A lysine on a helix of the target, large ribosomal subunit protein uL22, offers its positive charge to the antibody Fv that starts this series. The structures here are modelled rather than measured, so every effect on binding is a prediction.

Target sequence: MVSRSIARYIRVSTRKTGNVLDLVRGLPVVKAESVLDTINKRPAIYIKRALRSAVDSAEKKSKLTPADLYISMVKADKGPSLKRYRAASMGRATMIKHRTTHITLELDKIKRPEVKTIKEEARNKAKVKPQKVKIRKTSSKKEGA

Starting Fv: VH: QVQLQESGPGLVKPSETLSLTCTVSGFSLEGSMLHWVRQAPGKGLEWLGVIIPGLLTLYNTPFTSRLTISVDTSKNQFSLKLSSVTAADTAVYYCAREEKDGSLHWGQGTLVTVSS VL: EIVLTQSPDFQSVTPKEKVTITCRASQSVYNLLHWYQQKPDQSPKLLIKHASTLQSGIPSRFSGSGSGTDFTLTINSLEAEDAATYYCQQSAPLSTTFGQGTKLEIK

Structure prediction before any mutation:
Amino acid sequence: MVSRSIARYIRVSTRKTGNVLDLVRGLPVVKAESVLDTINKRPAIYIKRALRSAVDSAEKKSKLTPADLYISMVKADKGPSLKRYRAASMGRATMIKHRTTHITLELDKIKRPEVKTIKEEARNKAKVKPQKVKIRKTSSKKEGA
Amino acid sequence: QVQLQESGPGLVKPSETLSLTCTVSGFSLEGSMLHWVRQAPGKGLEWLGVIIPGLLTLYNTPFTSRLTISVDTSKNQFSLKLSSVTAADTAVYYCAREEKDGSLHWGQGTLVTVSS
Amino acid sequence: EIVLTQSPDFQSVTPKEKVTITCRASQSVYNLLHWYQQKPDQSPKLLIKHASTLQSGIPSRFSGSGSGTDFTLTINSLEAEDAATYYCQQSAPLSTTFGQGTKLEIK
Repeated sequence: MVSRSIARYIRVSTRKTGNVLDLVRGLPVVKAESVLDTINKRPAIYIKRALRSAVDSAEKKSKLTPADLYISMVKADKGPSLKRYRAASMGRATMIKHRTTHITLELDKIKRPEVKTIKEEARNKAKVKPQKVKIRKTSSKKEGA
Repeated sequence: QVQLQESGPGLVKPSETLSLTCTVSGFSLEGSMLHWVRQAPGKGLEWLGVIIPGLLTLYNTPFTSRLTISVDTSKNQFSLKLSSVTAADTAVYYCAREEKDGSLHWGQGTLVTVSS
Repeated sequence: EIVLTQSPDFQSVTPKEKVTITCRASQSVYNLLHWYQQKPDQSPKLLIKHASTLQSGIPSRFSGSGSGTDFTLTINSLEAEDAATYYCQQSAPLSTTFGQGTKLEIK
């Protein structure tokens, strides 16, 4: 375990939070951030904050970048309900319970050490020369768009 | 074991809607990233879109006006509808599940021909 | 949109030679790049994941390297069965993309 983040007392249902956590569990951090940025659901906001906190901790304590990390453990636990009272008709108050959830998120280093020297690779231009073979240029050059 | 199988009509008339279904087994559609990819004869792979059931759907830009991806978790199926087809939409259509490492687990593929 | 550009588009190579195929991304995809082999009338077959990890069951003559924007698939000592089209795929965002493909023929 490289880093851990805990978000307590978030005001979203544990089930809804668990659905998003199941999606991101085990993902590389870069992928998880992209997925969470794309999801327009409240649990994703809190999960993204917890992930960012764990990534920042890993970067600060180690030379690890997001590319070196994956989500090794993530869980949602039911927290205490927060009770609120709202005025109701006929002089009564209605009790409203707000569910809370605790998110625990841990990062670990990807087992195959992807120790990036991206800057060194960029400086080592043309590290691999293309093979000298007959190259037939096709007019059907079509990219996935 | 994870399996995906495309099904649907192999022939579709121009201007009509191409409709395909992917039936899955060996995994839950919930929490999965589910893709459609196509390949015109003799051409490269073209990503069409992705659905994450209950969370989001995202389409490749050229297809945003014509493409609908949907899911039916009770039937273990997700589907593609492509409206207003032309001969340019003739392709082998693949459904795929994105693995945790980001690679795709592909279905068998089904050829759809758009012709009068 | 992340564009993947493969080089070369086509290559005719003598058996037992070393082949290098490159994939260049228009922006960093970190190590979230995968290589596939596709033979006629078949689904793409995963060779390399995360730029350099060989998929189980793939011959060790295949290897991958690179990170960020520049990636390489290497095939040492080509076999006749390696005649196929090769694609790179990036999975950094949900909007995955593919290179245009590199077709290999064996002389």

That lysine, target K31, forms a salt bridge with heavy-chain E98 in CDR-H3, while heavy-chain M33 in CDR-H1 rests against it. Numbering is sequential along each chain. Each design is compared with its parent, the best design so far.

## Design 1

Heavy-chain E98W + light-chain T53D is predicted to be very harmful. Tryptophan cannot replace the CDR-H3 salt bridge to target K31, and no reliable pose emerges. The lost charge is the likelier cause, since T53 in CDR-L2 has no stable contact to lose.

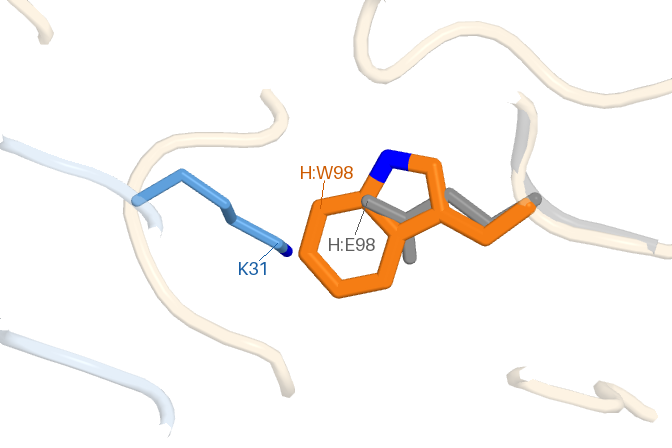
Heavy-chain E98W on the parent's pose beside target K31, with the old side chain gray, the new one orange and the target blue. Throughout, dashed lines are the polar contacts of just the one model drawn; some don't hold up in repeat predictions, and the text doesn't count them.

## Design 2

Light-chain A92V + L94F gives a large predicted loss. Neither CDR-L3 residue holds a consistent contact in the parent, and the variant cannot be placed with confidence. Both side chains grow, so crowding is a possible cause.

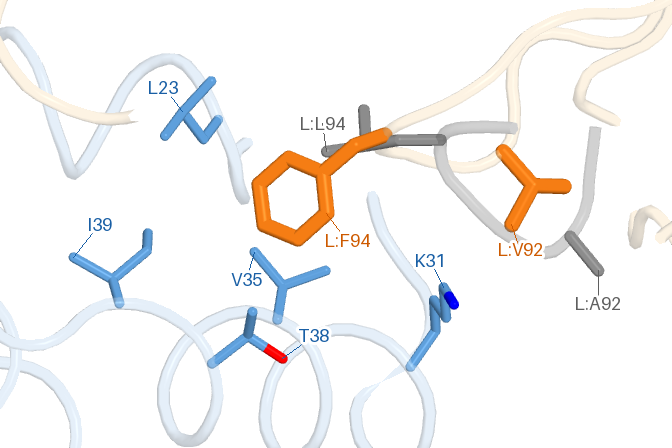
Light-chain A92V + L94F with target L23, K31, V35, T38 and I39.

## Design 3

With heavy-chain K100L + light-chain S91Q, predicted affinity decreases sharply. In the parent, K100 in CDR-H3 has no settled partner and S91 in CDR-L3 only grazes target K31. The new pose is uncertain, though a longer side chain might disturb that lysine's surroundings.

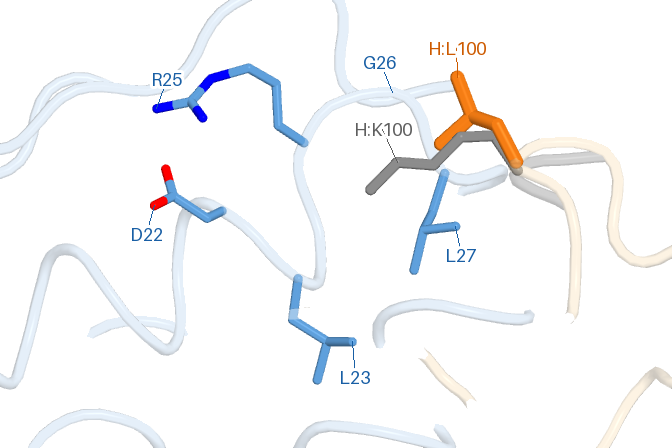
Heavy-chain K100L on the parent's pose near target D22, L23, R25 and L27.

## Design 4

Heavy-chain L56Y + K100H is far inferior by the score. Rings enter CDR-H2 and CDR-H3 at positions without stable contacts, and no dependable pose results. The contacts do not explain the loss.

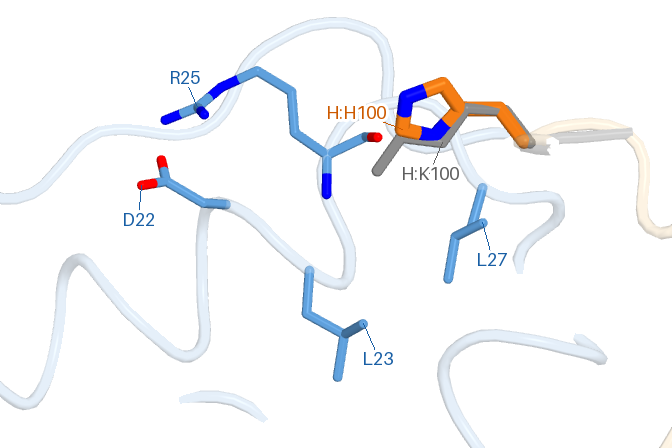
Heavy-chain K100H on the parent's pose near target D22, L23, R25 and L27.

## Design 5

Heavy-chain M33D + light-chain L32I is predicted to be strongly deleterious. The methionine lying against target K31 becomes a short acid, while L32 in CDR-L1 has no firm contact to give up. The variant has no clear pose, perhaps because heavy-chain position 33 needs nonpolar surface.

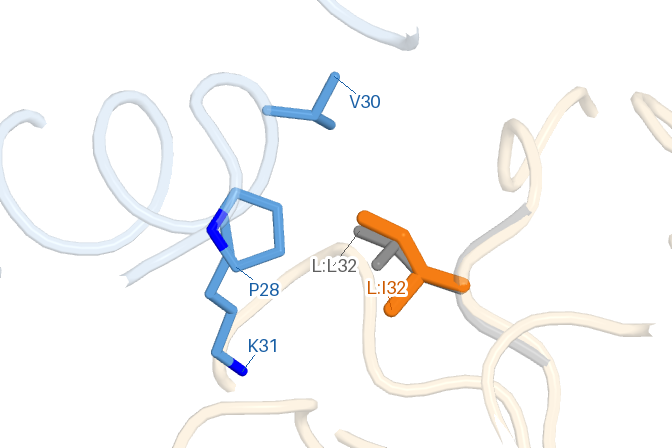
Light-chain L32I on the parent's pose near target P28, V30 and K31.

## Design 6

Heavy-chain E98D + K100R is predicted to be neutral. In a shifted pose, the shorter aspartate keeps the salt bridge to target K31, suggesting that charge matters more than length. Arginine adds hydrogen bonds to the backbone of target D22, L23 and R25 and leans on L27. With no net benefit, the starting Fv remains the parent.

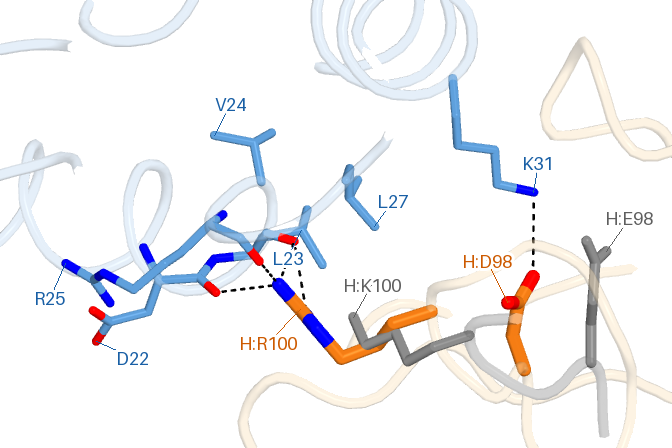
Heavy-chain E98D + K100R with target D22, L23, R25, L27 and K31.

## Design 7

A large predicted loss follows heavy-chain L29I + M33E. L29 in CDR-H1 has no regular contact, M33 lies against target K31, and the variant's placement is unreliable. A second acid at position 33 thus fares poorly despite the nearby lysine, although neither acid is tested alone.

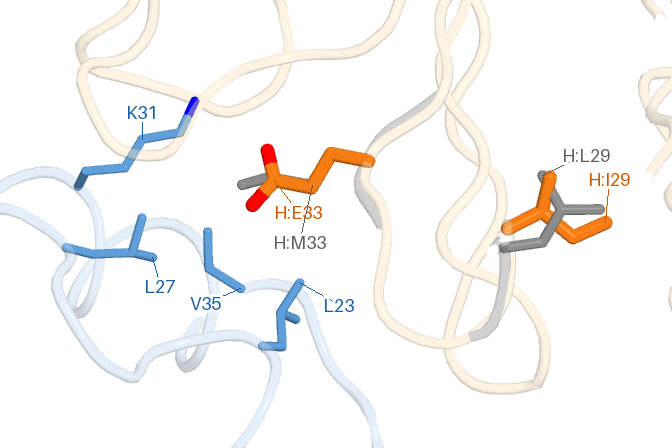
Heavy-chain L29I + M33E on the parent's pose near target L23, L27, K31 and V35.

## Design 8

Heavy-chain L56A + light-chain L94G is predicted to be very harmful. Neither leucine steadily engages the target, yet trimming both leaves no convincing pose. Lost hydrophobic surface or a more flexible CDR-L3 could be responsible, but the contacts cannot tell.

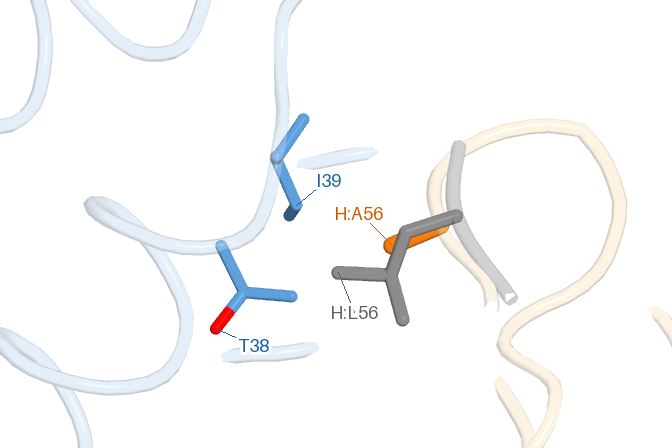
Heavy-chain L56A with target T38 and I39.

## Design 9

Heavy-chain L55P + light-chain Y30K is inferior by the score. These CDR-H2 and CDR-L1 positions have no stable contacts in the parent. The Fv now adopts a different pose, where the proline merely brushes target L23 and the lysine target P66, so neither appears to offer much grip.

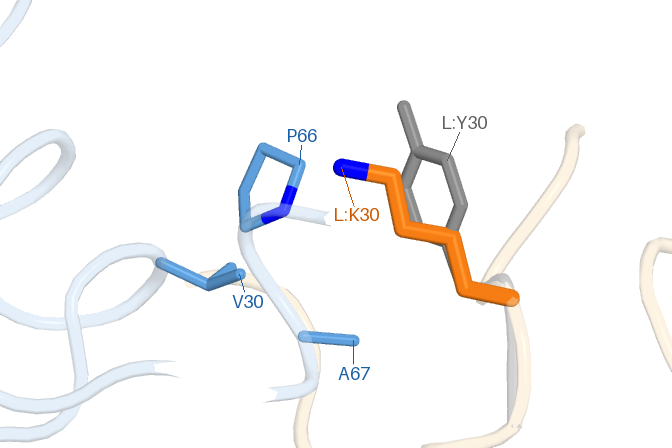
Light-chain Y30K near target V30, P66 and A67, with the parent overlaid on the new pose.

## Design 10

With heavy-chain L56V + light-chain Y30H, predicted affinity increases greatly. The pose shifts and two previously unengaged positions make contact: valine against target T38, and histidine against target V30. Somewhat smaller side chains may let both loops settle onto this helix, though their contributions cannot be separated. This design becomes the parent.

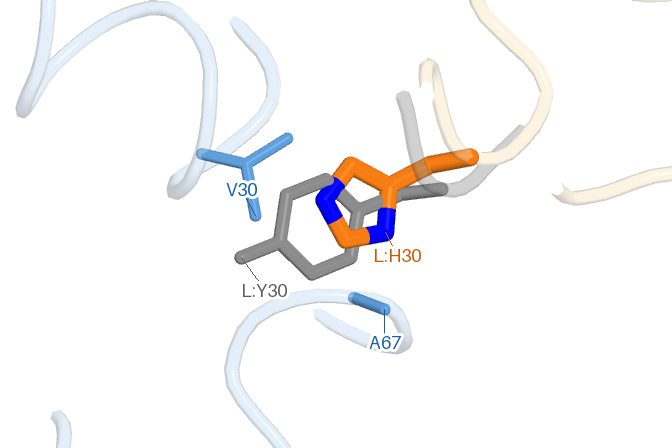
Light-chain Y30H with target V30 and A67.

## Design 11

Heavy-chain G31M + light-chain L94Y is predicted to be strongly deleterious. In the new parent, the CDR-H1 glycine skims target L23, and the leucine sits against target V35 and T38. The variant has no trustworthy pose. As in design 2, an aromatic ring at light-chain 94 may be too bulky, but replacing the glycine could also matter.

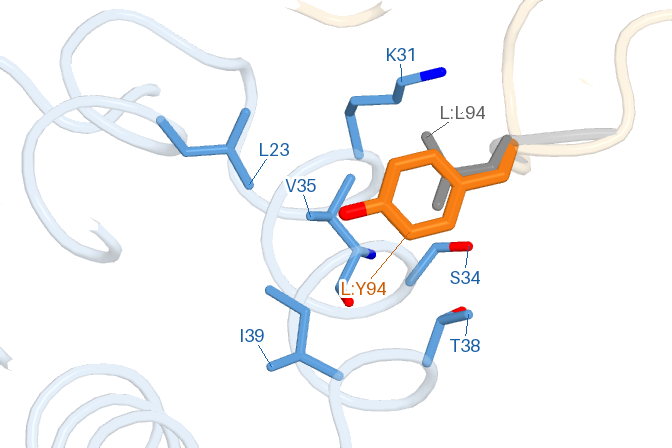
Light-chain L94Y on the parent's pose near target S34, V35, T38 and I39.

## Design 12

Light-chain N31W + P93H is predicted to be beneficial. Where the CDR-L1 asparagine hardly reaches target R112, tryptophan spreads across target loop residues P28, I110 and R112, whose nonpolar portions plausibly suit a broad ring. In CDR-L3, position 93 trades a backbone hydrogen bond to target K31 for faint contact with K31 and S34, and light-chain L94 loses its packing against target V35 and T38. Both changes are carried forward into the new parent.

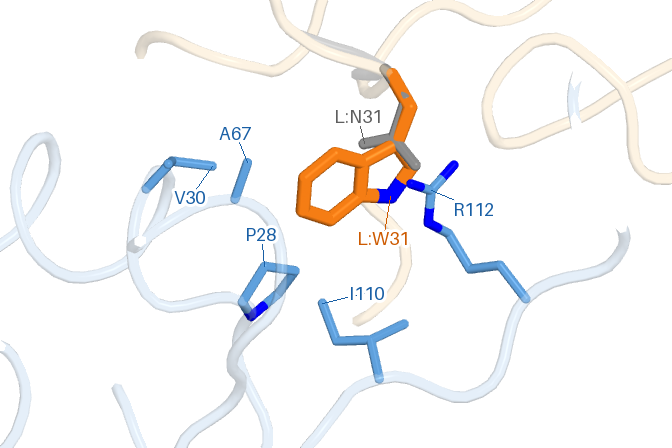
Light-chain N31W near target P28, I110 and R112, with the parent overlaid on the new pose.

## Design 13

Heavy-chain L55I + light-chain W31N brings a predicted loss. As the pose shifts, heavy-chain position 55 moves from target V20 to I39. The restored asparagine only grazes target R112, giving up the tryptophan's broad packing. Either change could account for the decline.

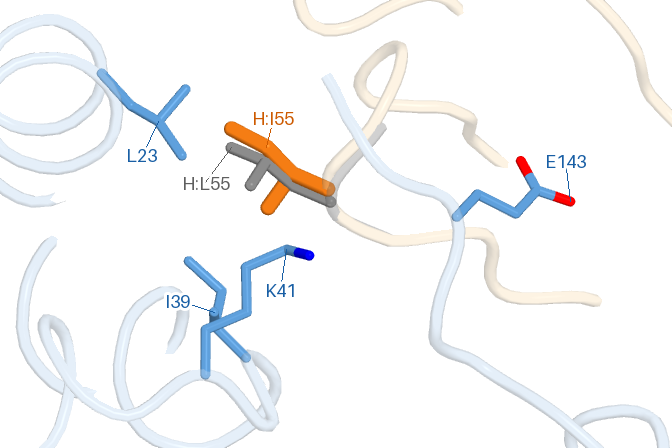
Heavy-chain L55I near target L23, I39 and K41, with the parent overlaid on the new pose.

## Design 14

For heavy-chain M33Y + V56D, predicted affinity decreases. Tyrosine keeps methionine's contact with target L23, hydrogen-bonds to its backbone and reaches target V35, while heavy-chain K100 loses its own bond to that backbone. Aspartate only brushes target T38, I39 and N40, where valine fits against T38.

The shifted pose also brings heavy-chain L55 onto target K41 and light-chain L94 onto target V35 and T38. The cost of putting a charge at a packing position may outweigh these additions.

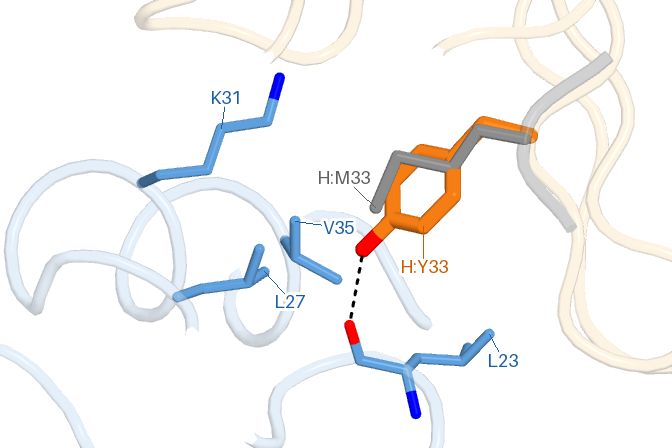
Heavy-chain M33Y with target L23, L27, K31 and V35.

## Design 15

Light-chain W31N + H93N is predicted to be harmless, with no gain to displace the parent. The tryptophan's contacts vanish, but in a shifted pose N93 restores the backbone hydrogen bond to target K31, and light-chain L94 again meets target V35 and T38. A better-seated CDR-L3 seems to compensate for the missing ring.

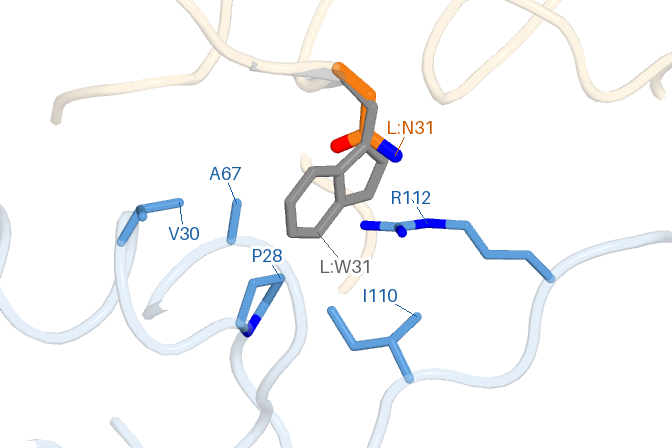
Light-chain W31N with target P28, V30, I110 and R112.

## Design 16

Heavy-chain E98R + light-chain A92V is far inferior by the score. The acid paired with target K31 becomes a positive residue that would be expected to repel it, and no credible pose remains. Valine may also crowd target V30, K31 and S34, which the alanine just touches.

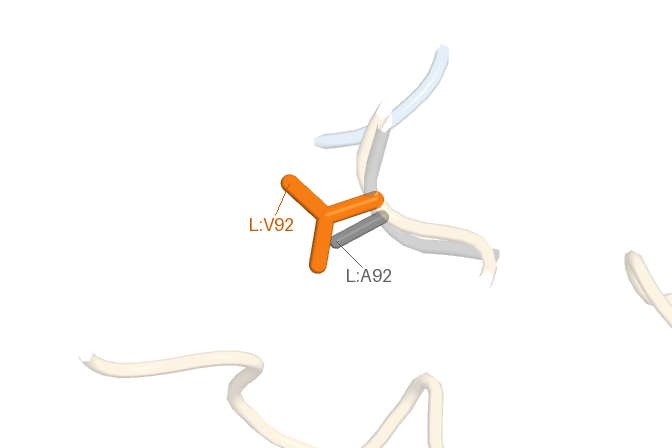
Light-chain A92V on the parent's pose, with no target residue close enough to draw.

## Design 17

Heavy-chain V56M + light-chain L32Y produces a large predicted loss. Methionine still meets target T38, and tyrosine presses on target P28 and V30, which leucine only skims. The pose shifts, and light-chain L94 gains a backbone hydrogen bond to target S34. However, light-chain W31 loses target P28, and heavy-chain K100 loses its bond to the target D22 backbone. The larger side chains may make their contacts at their neighbours' expense.

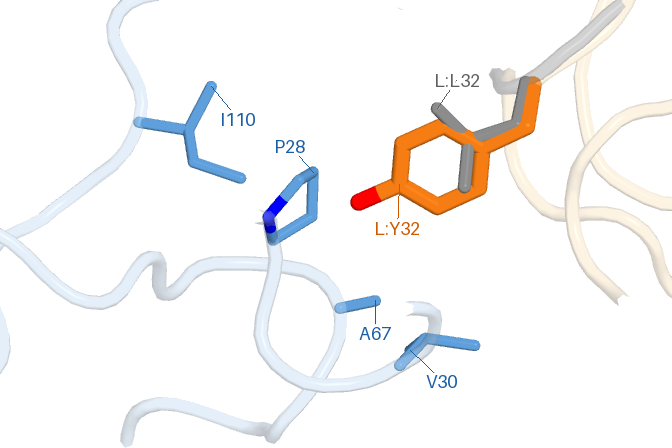
Light-chain L32Y near target P28, V30, A67 and I110, with the parent overlaid on the new pose.

## The resulting Fv

Design 12 is the best overall, with a confidently modelled interface and a large predicted gain over the start. It carries heavy-chain L56V and light-chain Y30H + N31W + P93H.

Final Fv: VH: QVQLQESGPGLVKPSETLSLTCTVSGFSLEGSMLHWVRQAPGKGLEWLGVIIPGLVTLYNTPFTSRLTISVDTSKNQFSLKLSSVTAADTAVYYCAREEKDGSLHWGQGTLVTVSS VL: EIVLTQSPDFQSVTPKEKVTITCRASQSVHWLLHWYQQKPDQSPKLLIKHASTLQSGIPSRFSGSGSGTDFTLTINSLEAEDAATYYCQQSAHLSTTFGQGTKLEIK

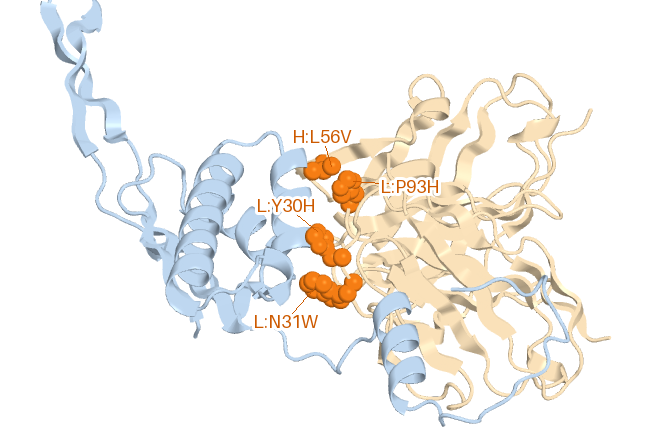
The whole final complex, with the target pale blue, the binder pale orange and side chains that differ from the start as orange spheres.

## What the target wants

The predictions favor an acid at heavy-chain 98, either glutamate or aspartate, to pair with target K31, supported by a backbone hydrogen bond between light-chain S91 and that lysine. At heavy-chain 100 they favor a long, basic donor, lysine or arginine, that reaches the backbone of target D22, L23 and R25.

Around these polar anchors, the favored interface is largely hydrophobic. Heavy-chain M33 and I52 cover target L23, heavy-chain L55 meets target V20, and heavy-chain V56 and L58 share target T38. Light-chain H30 rests on target V30, and light-chain W31 covers target P28, I110 and R112, although asparagines at both light-chain 31 and 93 do about as well.

Because the changes come in pairs, individual warnings are inferences. The predictions disfavor removing or reversing the charge at heavy-chain 98, placing acids at heavy-chain 33 or 56, and adding bulk at light-chain 32, 91, 92 or 94. They favor modestly sized side chains at those light-chain positions, with the salt bridge to target K31 kept intact.